The target was PRTRC system protein B, from bacteria.

Target sequence: MSMPALLSHFGINTARYVTADGEIVFDGSTSGSVTQIADHSFHGGEDESDDGFEGSSAWWDDEVELNRNIEAMEKAFPRFVYVPADDGHGPCWLGEINTGRGRFRIGIFTRRDQGLPRVIPATRQLGIPAGRGWSQPPHLYLSGNLCVADKADWDPAEHTAATVTAWAAHWLAAYTEWRVTRKWPVEGVRSIVA

Starting minibinder sequence: RRRDDDEEDELLEDIRREVRRKRKKKKKDKEDDELLEILEILEDFLEYARINDYDEFLSPILKPARRVLRRRRRRDDDDDDERRR

The predicted pose of the binder on its target:
Amino acid sequence: MSMPALLSHFGINTARYVTADGEIVFDGSTSGSVTQIADHSFHGGEDESDDGFEGSSAWWDDEVELNRNIEAMEKAFPRFVYVPADDGHGPCWLGEINTGRGRFRIGIFTRRDQGLPRVIPATRQLGIPAGRGWSQPPHLYLSGNLCVADKADWDPAEHTAATVTAWAAHWLAAYTEWRVTRKWPVEGVRSIVA
Amino acid sequence: RRRDDDEEDELLEDIRREVRRKRKKKKKDKEDDELLEILEILEDFLEYARINDYDEFLSPILKPARRVLRRRRRRDDDDDDERRR
């Protein structure tokens, strides 16, 4: 059992950085590039809000803002595939997170209203067997998308798609721990930004 | 069963066919490996969405996915033409 898993078992939050493959590490001096995980709290159990934007232009028409997100993803998660915006849909990134205990294909879909991007899992089924049925993990929206942060954690002026991808990797790491222990590692993390 | 489902099935089958071709050709080109990875990711998303009847997500990605397939045909005709031999 690794020290991070032991600390998480006792409810101590030790998540700090994520590698380009999506593995959580606790030392920013690890070889290769790592991304510091911005403060956040997992949420869920509600509907993910609809896109509320009503207008003729989208934030991604601003090339500076679009490139800020593209460059952040290229730096932090270079293996994610950028899919340009289309009529009615924002730019998104598709890729794989390897937590060290599982591989998960996810999509990061930005919103026209600049709300918290959607994190959509492409895995067949999240959860664990429970008797004759299936038990879903906590911290999902009712749609099945990952609820990787509170709305208050997300700031589109400061954060990017890479911020959300790092939050998703943290969610998936917690999920793989939950699959083993049947206890979601309750992060004692309090958002120091919100 | 909807007509959207027929178009989705066709796109998924096109992706599967291209994945098989890339694997069978034993290409070691870095671009081919990256394209194969992209196609496998798209395959997973399309299959996941269809199994779970996730229409609201599936519809937004179909057009971008088709665009990626067309753009990734590559104008490097020399590589593509080797199959003729």

Every structure here was computed rather than measured, and so was every verdict on whether a mutation strengthened, weakened or preserved binding.

The first step was p.Phe57Asp, in the binder's third helix. The starting design could not be placed reliably on the target, so Phe57 had no known partners. With this mutation applied, predicted binding went down. The variant had no dependable placement either, leaving no contacts to explain the drop.

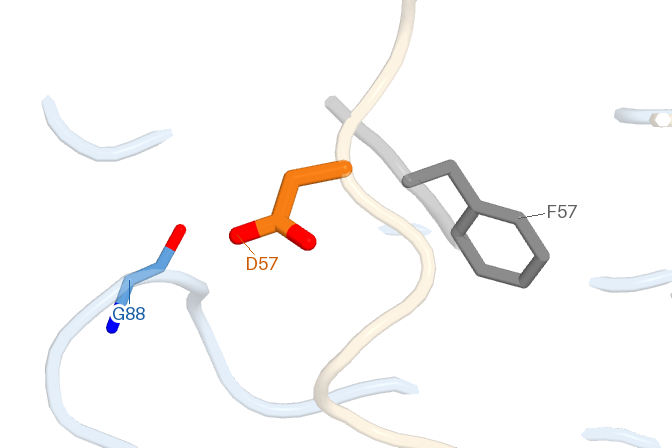
The p.Phe57Asp site near target Gly88, with the old binder laid onto the new pose, the old side chain gray, the new one orange and target residues blue. Dashes in these pictures mark polar contacts in a single prediction; the discussion ignores those that don't recur across predictions.

Next came p.Phe45Lys and p.Glu47Trp, at second-helix positions whose partners were likewise unknown. What the pair produced was weaker predicted binding. The complex remained uncertain, so neither mutation could be singled out, and the starting sequence stayed the working design.

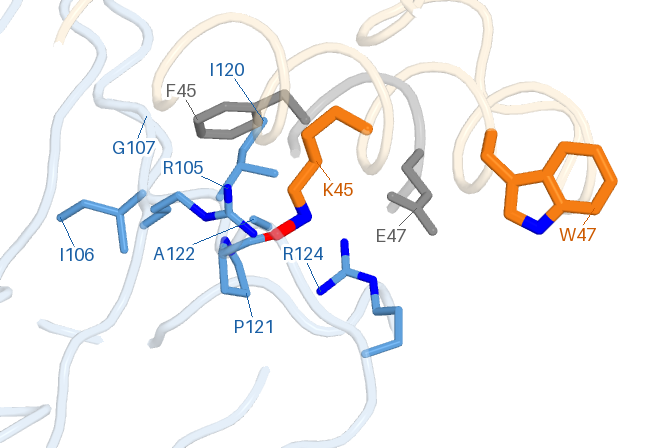
The mutations p.Phe45Lys and p.Glu47Trp, with target residues including Arg105, Ile120 and Ala122.

The third step combined p.Leu42Phe in the second helix with p.Tyr54Arg, p.Phe57Asp and p.Pro60Phe in the third, still with no established contacts to go on. Binding was expected to increase, and this variant became the working design.

Now there was an interface to read. Phe42 lay against the target's strand residues Val83 and Leu94, and Phe60 against its His89 and Phe109. Arg54 hydrogen-bonded to target Asn145 and the backbone of Ser143, while Asp57 had no lasting partner. Aromatic rings on greasy surface, together with a polar anchor in a loop, plausibly settled the binder, though the credit belonged to the set.

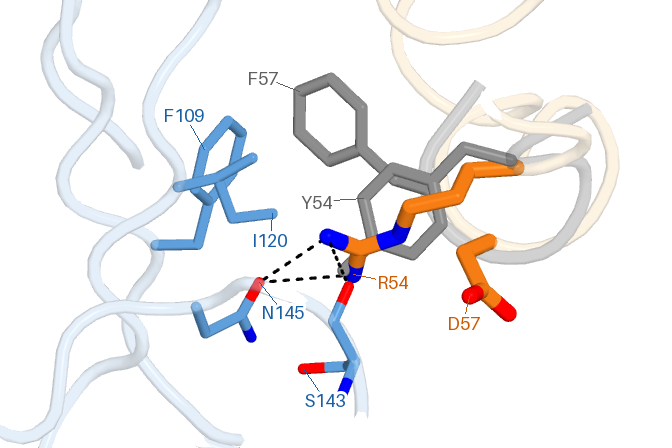
The mutations p.Tyr54Arg and p.Phe57Asp, with target Phe109, Ile120, Ser143 and Asn145.

Then came p.Glu40Trp, p.Phe42Leu, p.Phe45Ile and p.Tyr48Ser, all in the second helix. Glu40 had grazed target Arg105, and Phe42 had covered Val83 and Leu94. Phe45 had sat on the target's Leu94, Ile106, Gly107, Phe109, Ile120 and Ala122, and Tyr48 on its Ile120, Pro121 and Ala122. In the prediction, these mutations made for a far worse binder. No reliable placement survived, probably because so much aromatic packing was removed at once.

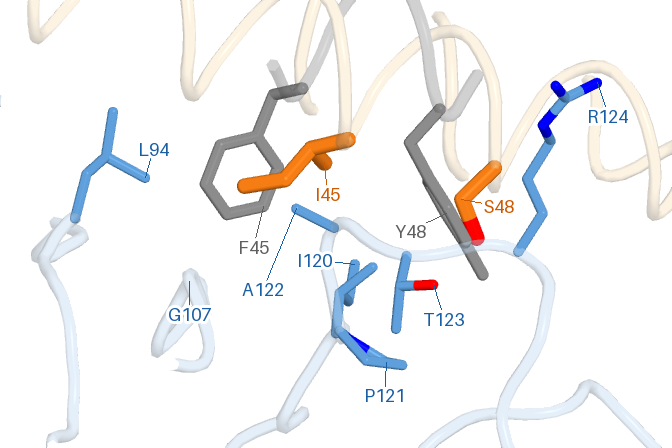
The mutations p.Phe45Ile and p.Tyr48Ser, with target residues including Leu94, Gly107 and Ile120 to Arg124.

The fifth step was p.Ile41Pro, at a second-helix residue resting on target Leu94 and Arg105. Given this mutation, the binder was predicted to bind far worse. Its position on the target became uncertain. Proline cannot donate a backbone hydrogen bond, so it likely distorted the helix as well as giving up the isoleucine's packing.

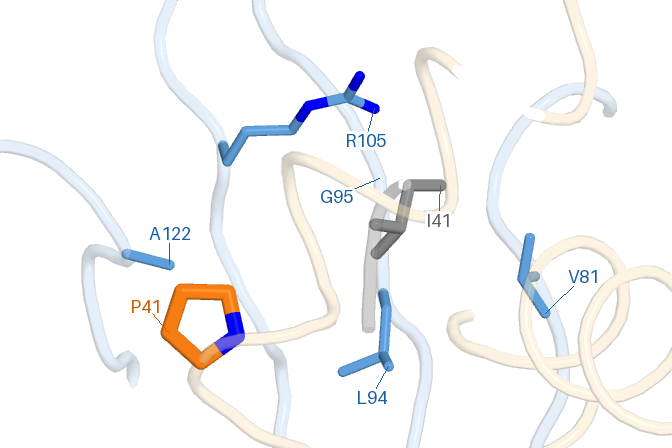
The p.Ile41Pro variant laid onto the earlier design's pose, with target Val81, Leu94, Gly95, Arg105 and Ala122.

With p.Tyr48Phe, only a hydroxyl was taken from the ring that lay on target Ile120, Pro121 and Ala122. One would have expected this variant to bind about as tightly as the working design, which was kept. Phe48 still met Ile120 and Ala122, though not Pro121. Elsewhere, binder Glu37 gained a salt bridge to target Arg79, Phe45 reached target Arg105, and Phe60 reached target Val83. The ring, it seemed, mattered more than its hydroxyl.

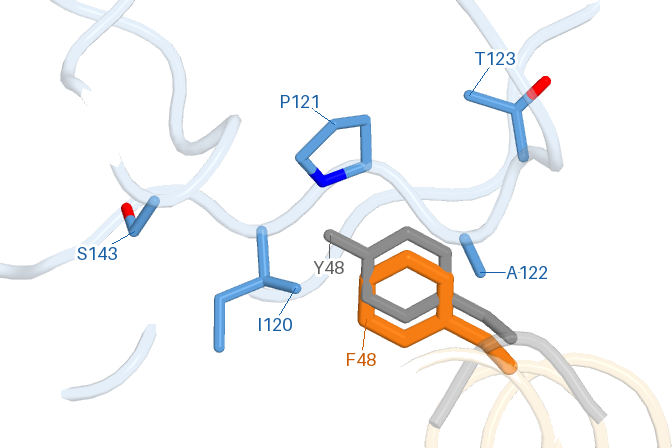
The mutation p.Tyr48Phe, with target Ile120 to Thr123 and Ser143.

The following step paired p.Phe60Thr with p.Pro64Val in the third helix, where Phe60 had touched target His89 and Phe109, and Pro64 had touched target Val83. With both applied, computed binding went down. The binder could no longer be located with confidence. Threonine offers much less nonpolar surface than phenylalanine, a plausible cause, although the valine may have contributed.

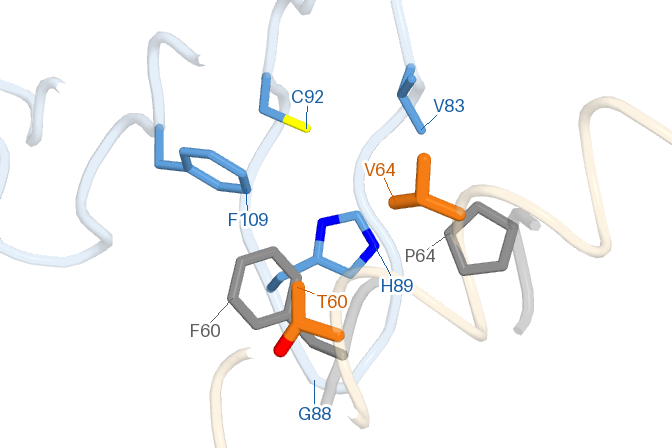
The mutations p.Phe60Thr and p.Pro64Val, with target Val83, Gly88, His89, Cys92 and Phe109.

The eighth step, p.Glu56Asp, shortened an acidic side chain in the third helix that had no regular contact with the target. What it produced was tighter predicted binding, and it was carried into the working design. Asp56 did not engage the target either, so the contacts did not account for the gain.

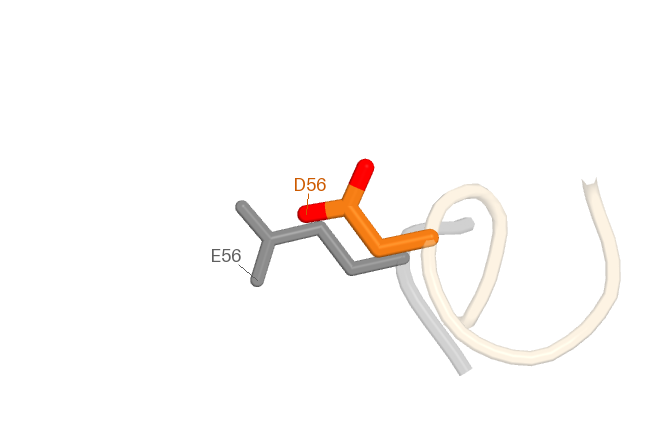
The mutation p.Glu56Asp, with no target residue close enough to be drawn.

Next was p.Tyr48Val. In the updated working design, the tyrosine stretched across target Ile120, Pro121, Ala122 and Thr123. Binding was expected to decrease sharply. Val48 held on to Ala122 alone, and a new contact between binder Ile51 and target Arg124 evidently did not compensate. Since phenylalanine had been tolerated, being hydrophobic was apparently not enough here without the reach and flat face of a ring.

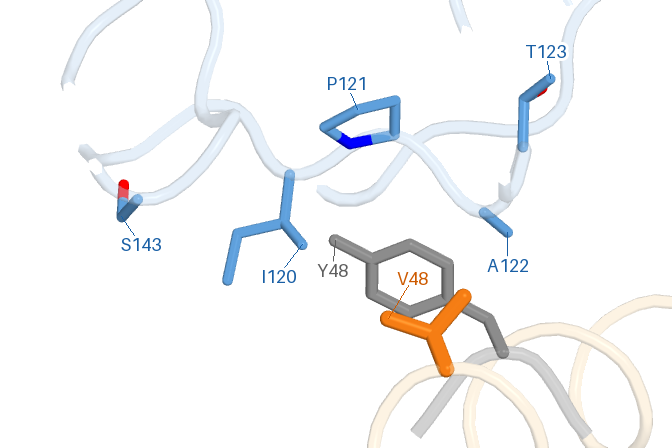
The mutation p.Tyr48Val, with target Ile120 to Thr123 and Ser143.

The tenth step brought together p.Asp44Asn and p.Tyr48Glu. Asp44, in the second helix, had leaned on target Arg105 and formed a salt bridge with it, while Tyr48 had covered the same stretch from Ile120 to Thr123. The pair made for a far worse binder in the model. No trustworthy arrangement emerged. Neutralizing the aspartate and putting a charge on a largely nonpolar patch could each have been costly.

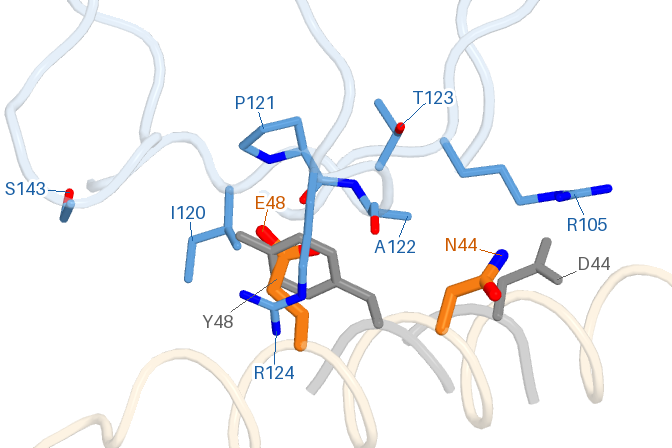
The mutations p.Tyr48Glu and p.Asp44Asn, with target Arg105, Ile120 to Arg124 and Ser143.

Then p.Ile38Thr, p.Tyr48Val, p.Arg54Glu and p.Lys63Arg were tried together. In the second helix, Ile38 had touched target Val81 and Tyr48 its usual patch. In the third, Arg54 had rested on target Ile120 and hydrogen-bonded to Asn145, and Lys63 had formed a salt bridge with target Asp86. Given these mutations, the binder was predicted to bind worse.

Thr38 and Arg63 preserved their predecessors' contacts, but Val48 again kept only Ala122, and Glu54 lost hold of the target. Those losses probably drove the decline. It was milder than with p.Tyr48Val alone, perhaps helped by a new salt bridge from binder Glu40 to target Arg105.

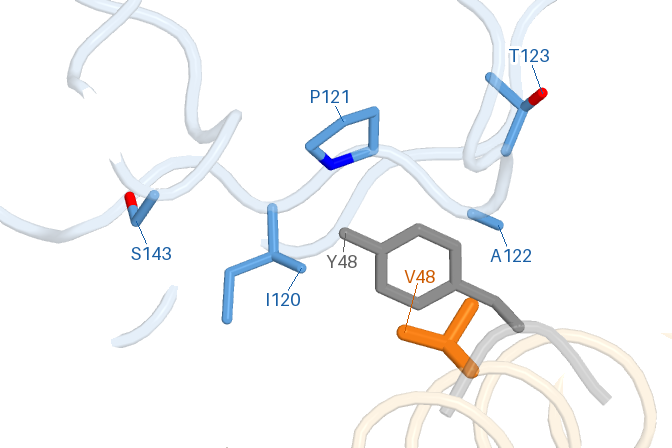
The mutation p.Tyr48Val from this combination, with target Ile120 to Thr123 and Ser143.

The twelfth step comprised p.Ile38Ala, p.Phe45Gln, p.Tyr48Trp and p.Arg54Leu. Ile38, Tyr48 and Arg54 had the partners just described, and Phe45 lay among the target's Leu94, Arg105, Ile106, Gly107, Phe109 and Ala122. One would have expected this variant to bind much more weakly than the working design. It had no well-defined position on the target. A polar glutamine in that greasy site was a likely culprit, and with so much changed, tryptophan at 48 could not be judged separately.

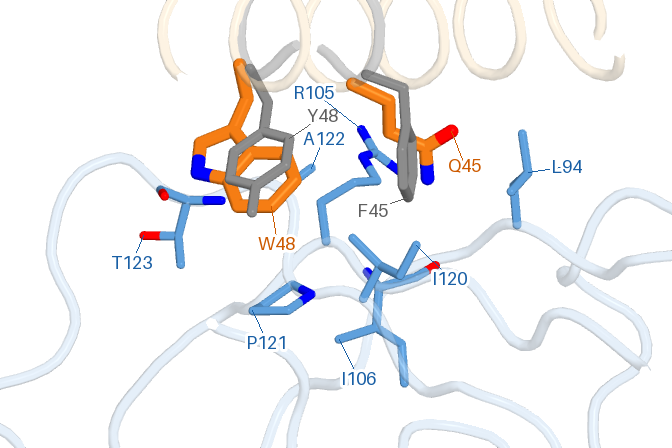
The mutations p.Tyr48Trp and p.Phe45Gln laid onto the earlier design's pose, with target residues including Leu94, Ile106 and Ile120 to Thr123.

After that came p.Asp44Tyr, p.Arg54Phe, p.Lys63Ser and p.Arg67Ser. Asp44 had paired with target Arg105, Arg54 with target Asn145 and Ile120, and Lys63 with target Asp86, whereas Arg67, in the third helix, had no consistent partner. With these applied, predicted binding went down steeply. The docking became unreliable, presumably because salt bridges and hydrogen bonding were stripped from separate parts of the interface together.

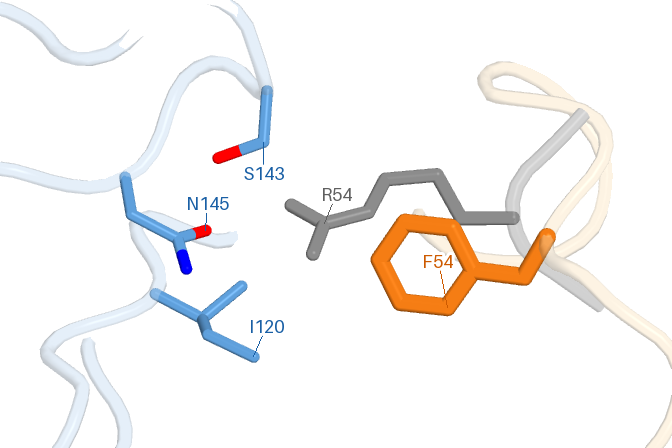
The mutation p.Arg54Phe laid onto the earlier design's pose, with target Ile120, Ser143 and Asn145.

The fourteenth step was p.Ile38Leu, p.Asn52Ala, p.Arg54Phe and p.Phe60Met. Ile38 had met target Val81, and Arg54 target Ile120 and Asn145. Asn52, in the second helix, had just brushed target Thr123 and Arg124, and Phe60 had lain on target His89, Cys92 and Phe109. What this set produced was weaker computed binding.

Leu38 and Met60 retained those partners, while Ala52 and Phe54 had no stable ones. Binder Tyr48 and Ile51 picked up target Arg124, and Asp57 formed a salt bridge with target Arg118. However, Phe42 left target Val83, Phe45 left Phe109, and Tyr48 left Pro121. Losing the arginine's hydrogen bond and loosening the aromatic packing may have outweighed the additions.

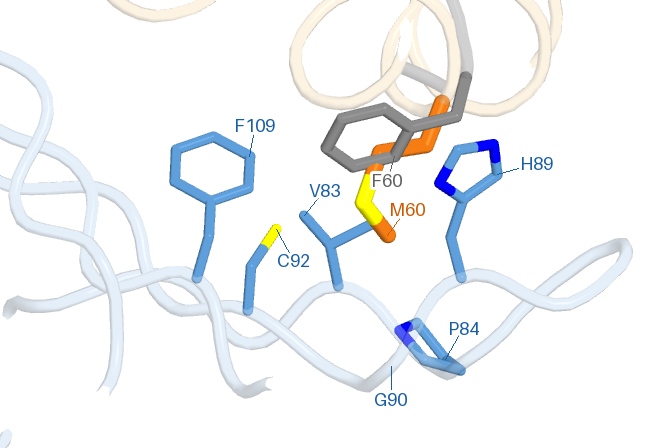
The mutation p.Phe60Met, with target Val83, Pro84, His89, Gly90, Cys92 and Phe109.

Next, p.Lys22Arg in the first helix was joined by p.Glu34Arg in the second. Neither original residue had held any steady contact with the target. Binding was expected to increase greatly, and both mutations entered the working design.

Arg22 stayed clear of the target, but Arg34 lay along the target's loop residue Arg79 and hydrogen-bonded to its backbone. Meanwhile binder Phe42 lost its contact with target Val83. Arginine's long side chain can donate hydrogen bonds that glutamate cannot, so a new anchor at 34 was the likelier explanation, although neither mutation was tested alone.

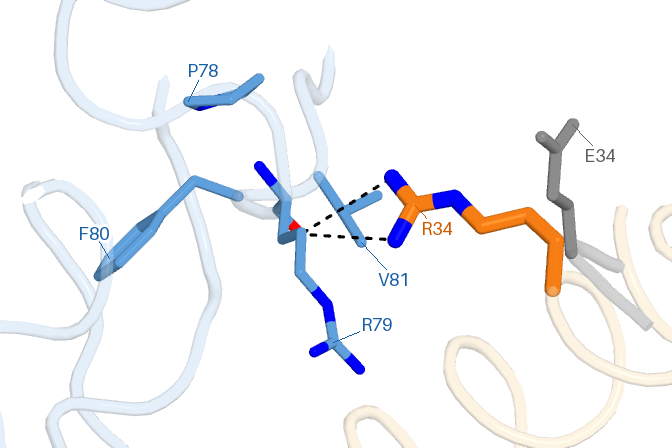
The mutation p.Glu34Arg, with target Pro78, Arg79, Phe80 and Val81.

The sixteenth step was p.Glu40Trp with p.Phe42Leu. By now Glu40 held target Arg105 through a salt bridge and a backbone hydrogen bond, and Phe42 rested on target Leu94. The prediction was that these made for a far worse binder. Trp40 only skimmed Arg105, and Leu42 scarcely reached Leu94. Binder Lys63 also lost its bridge to target Asp86, and Pro64 lost target Val83, suggesting that a weaker grip by the second helix had unsettled the third.

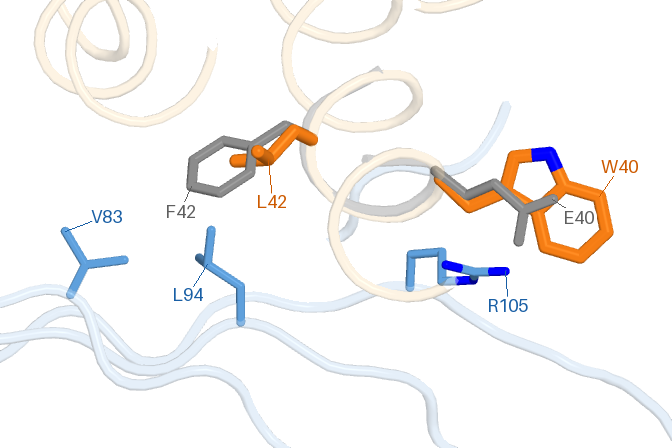
The mutations p.Phe42Leu and p.Glu40Trp, with target Val83, Leu94 and Arg105.

Then came p.Asp6Arg, at a first-helix position with no regular target partner, and p.Asp44Ile, at the aspartate that both touched and formed a salt bridge with target Arg105. Given this pair, the binder was predicted to bind worse. Arg6 found no partner, and Ile44 still touched Arg105 but could not pair with its charge. Binder Phe42 regained target Val83, while Ile41 lost Arg105 and Phe45 lost Phe109. The missing salt bridge was the most direct explanation, though p.Asp6Arg could not be ruled out.

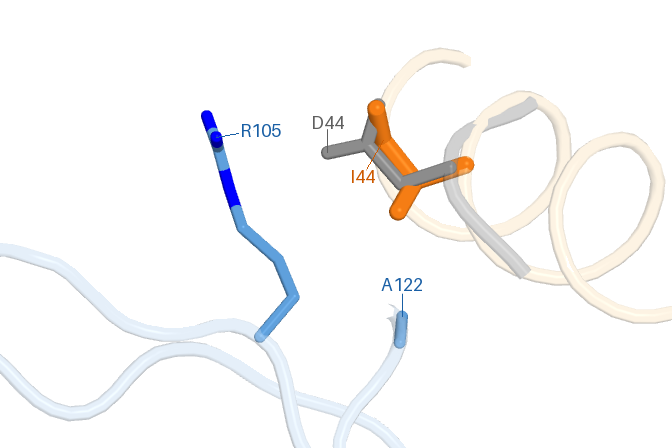
The mutation p.Asp44Ile, with target Arg105 and Ala122.

The best design overall was therefore the one from the fifteenth step, carrying p.Lys22Arg, p.Glu34Arg, p.Leu42Phe, p.Tyr54Arg, p.Glu56Asp, p.Phe57Asp and p.Pro60Phe. It had a confidently modelled interface and was predicted to bind far better than the start.

Final sequence: RRRDDDEEDELLEDIRREVRRRRKKKKKDKEDDRLLEILEIFEDFLEYARINDRDDDLSFILKPARRVLRRRRRRDDDDDDERRR

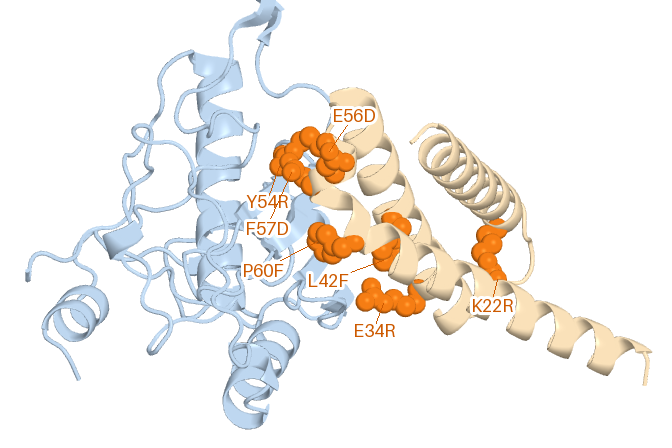
The whole final complex, with the target pale blue, the binder pale orange and side chains that differ from the start as orange spheres.

What the predictions favored against this target was a hydrophobic core, supplied by the binder's second and third helices and laid across the target's strands. That meant Ile38 on target Val81, Ile41 and Phe42 on Leu94, Phe45 between Leu94, Phe109 and Ala122, and tyrosine or phenylalanine at 48 over Ile120 and Ala122. From the third helix, Leu58 and Phe60 covered target Phe109, Phe60 also reached His89 and Cys92, and Pro64 met Val83.

Around that core, the predictions favored well-matched polar partners: acids at binder positions 40 and 44 for target Arg105, an acid at 37 for Arg79, and a basic residue at 63 for Asp86. Arginine suited position 34, at the backbone of target Arg79, and position 54, at Ser143 and Asn145. They disfavored proline at 41 and valine at 48 and, on the less certain evidence of combined mutations, smaller or polar replacements for the core aromatics, loss of the acids facing Arg105, and removal of Arg54.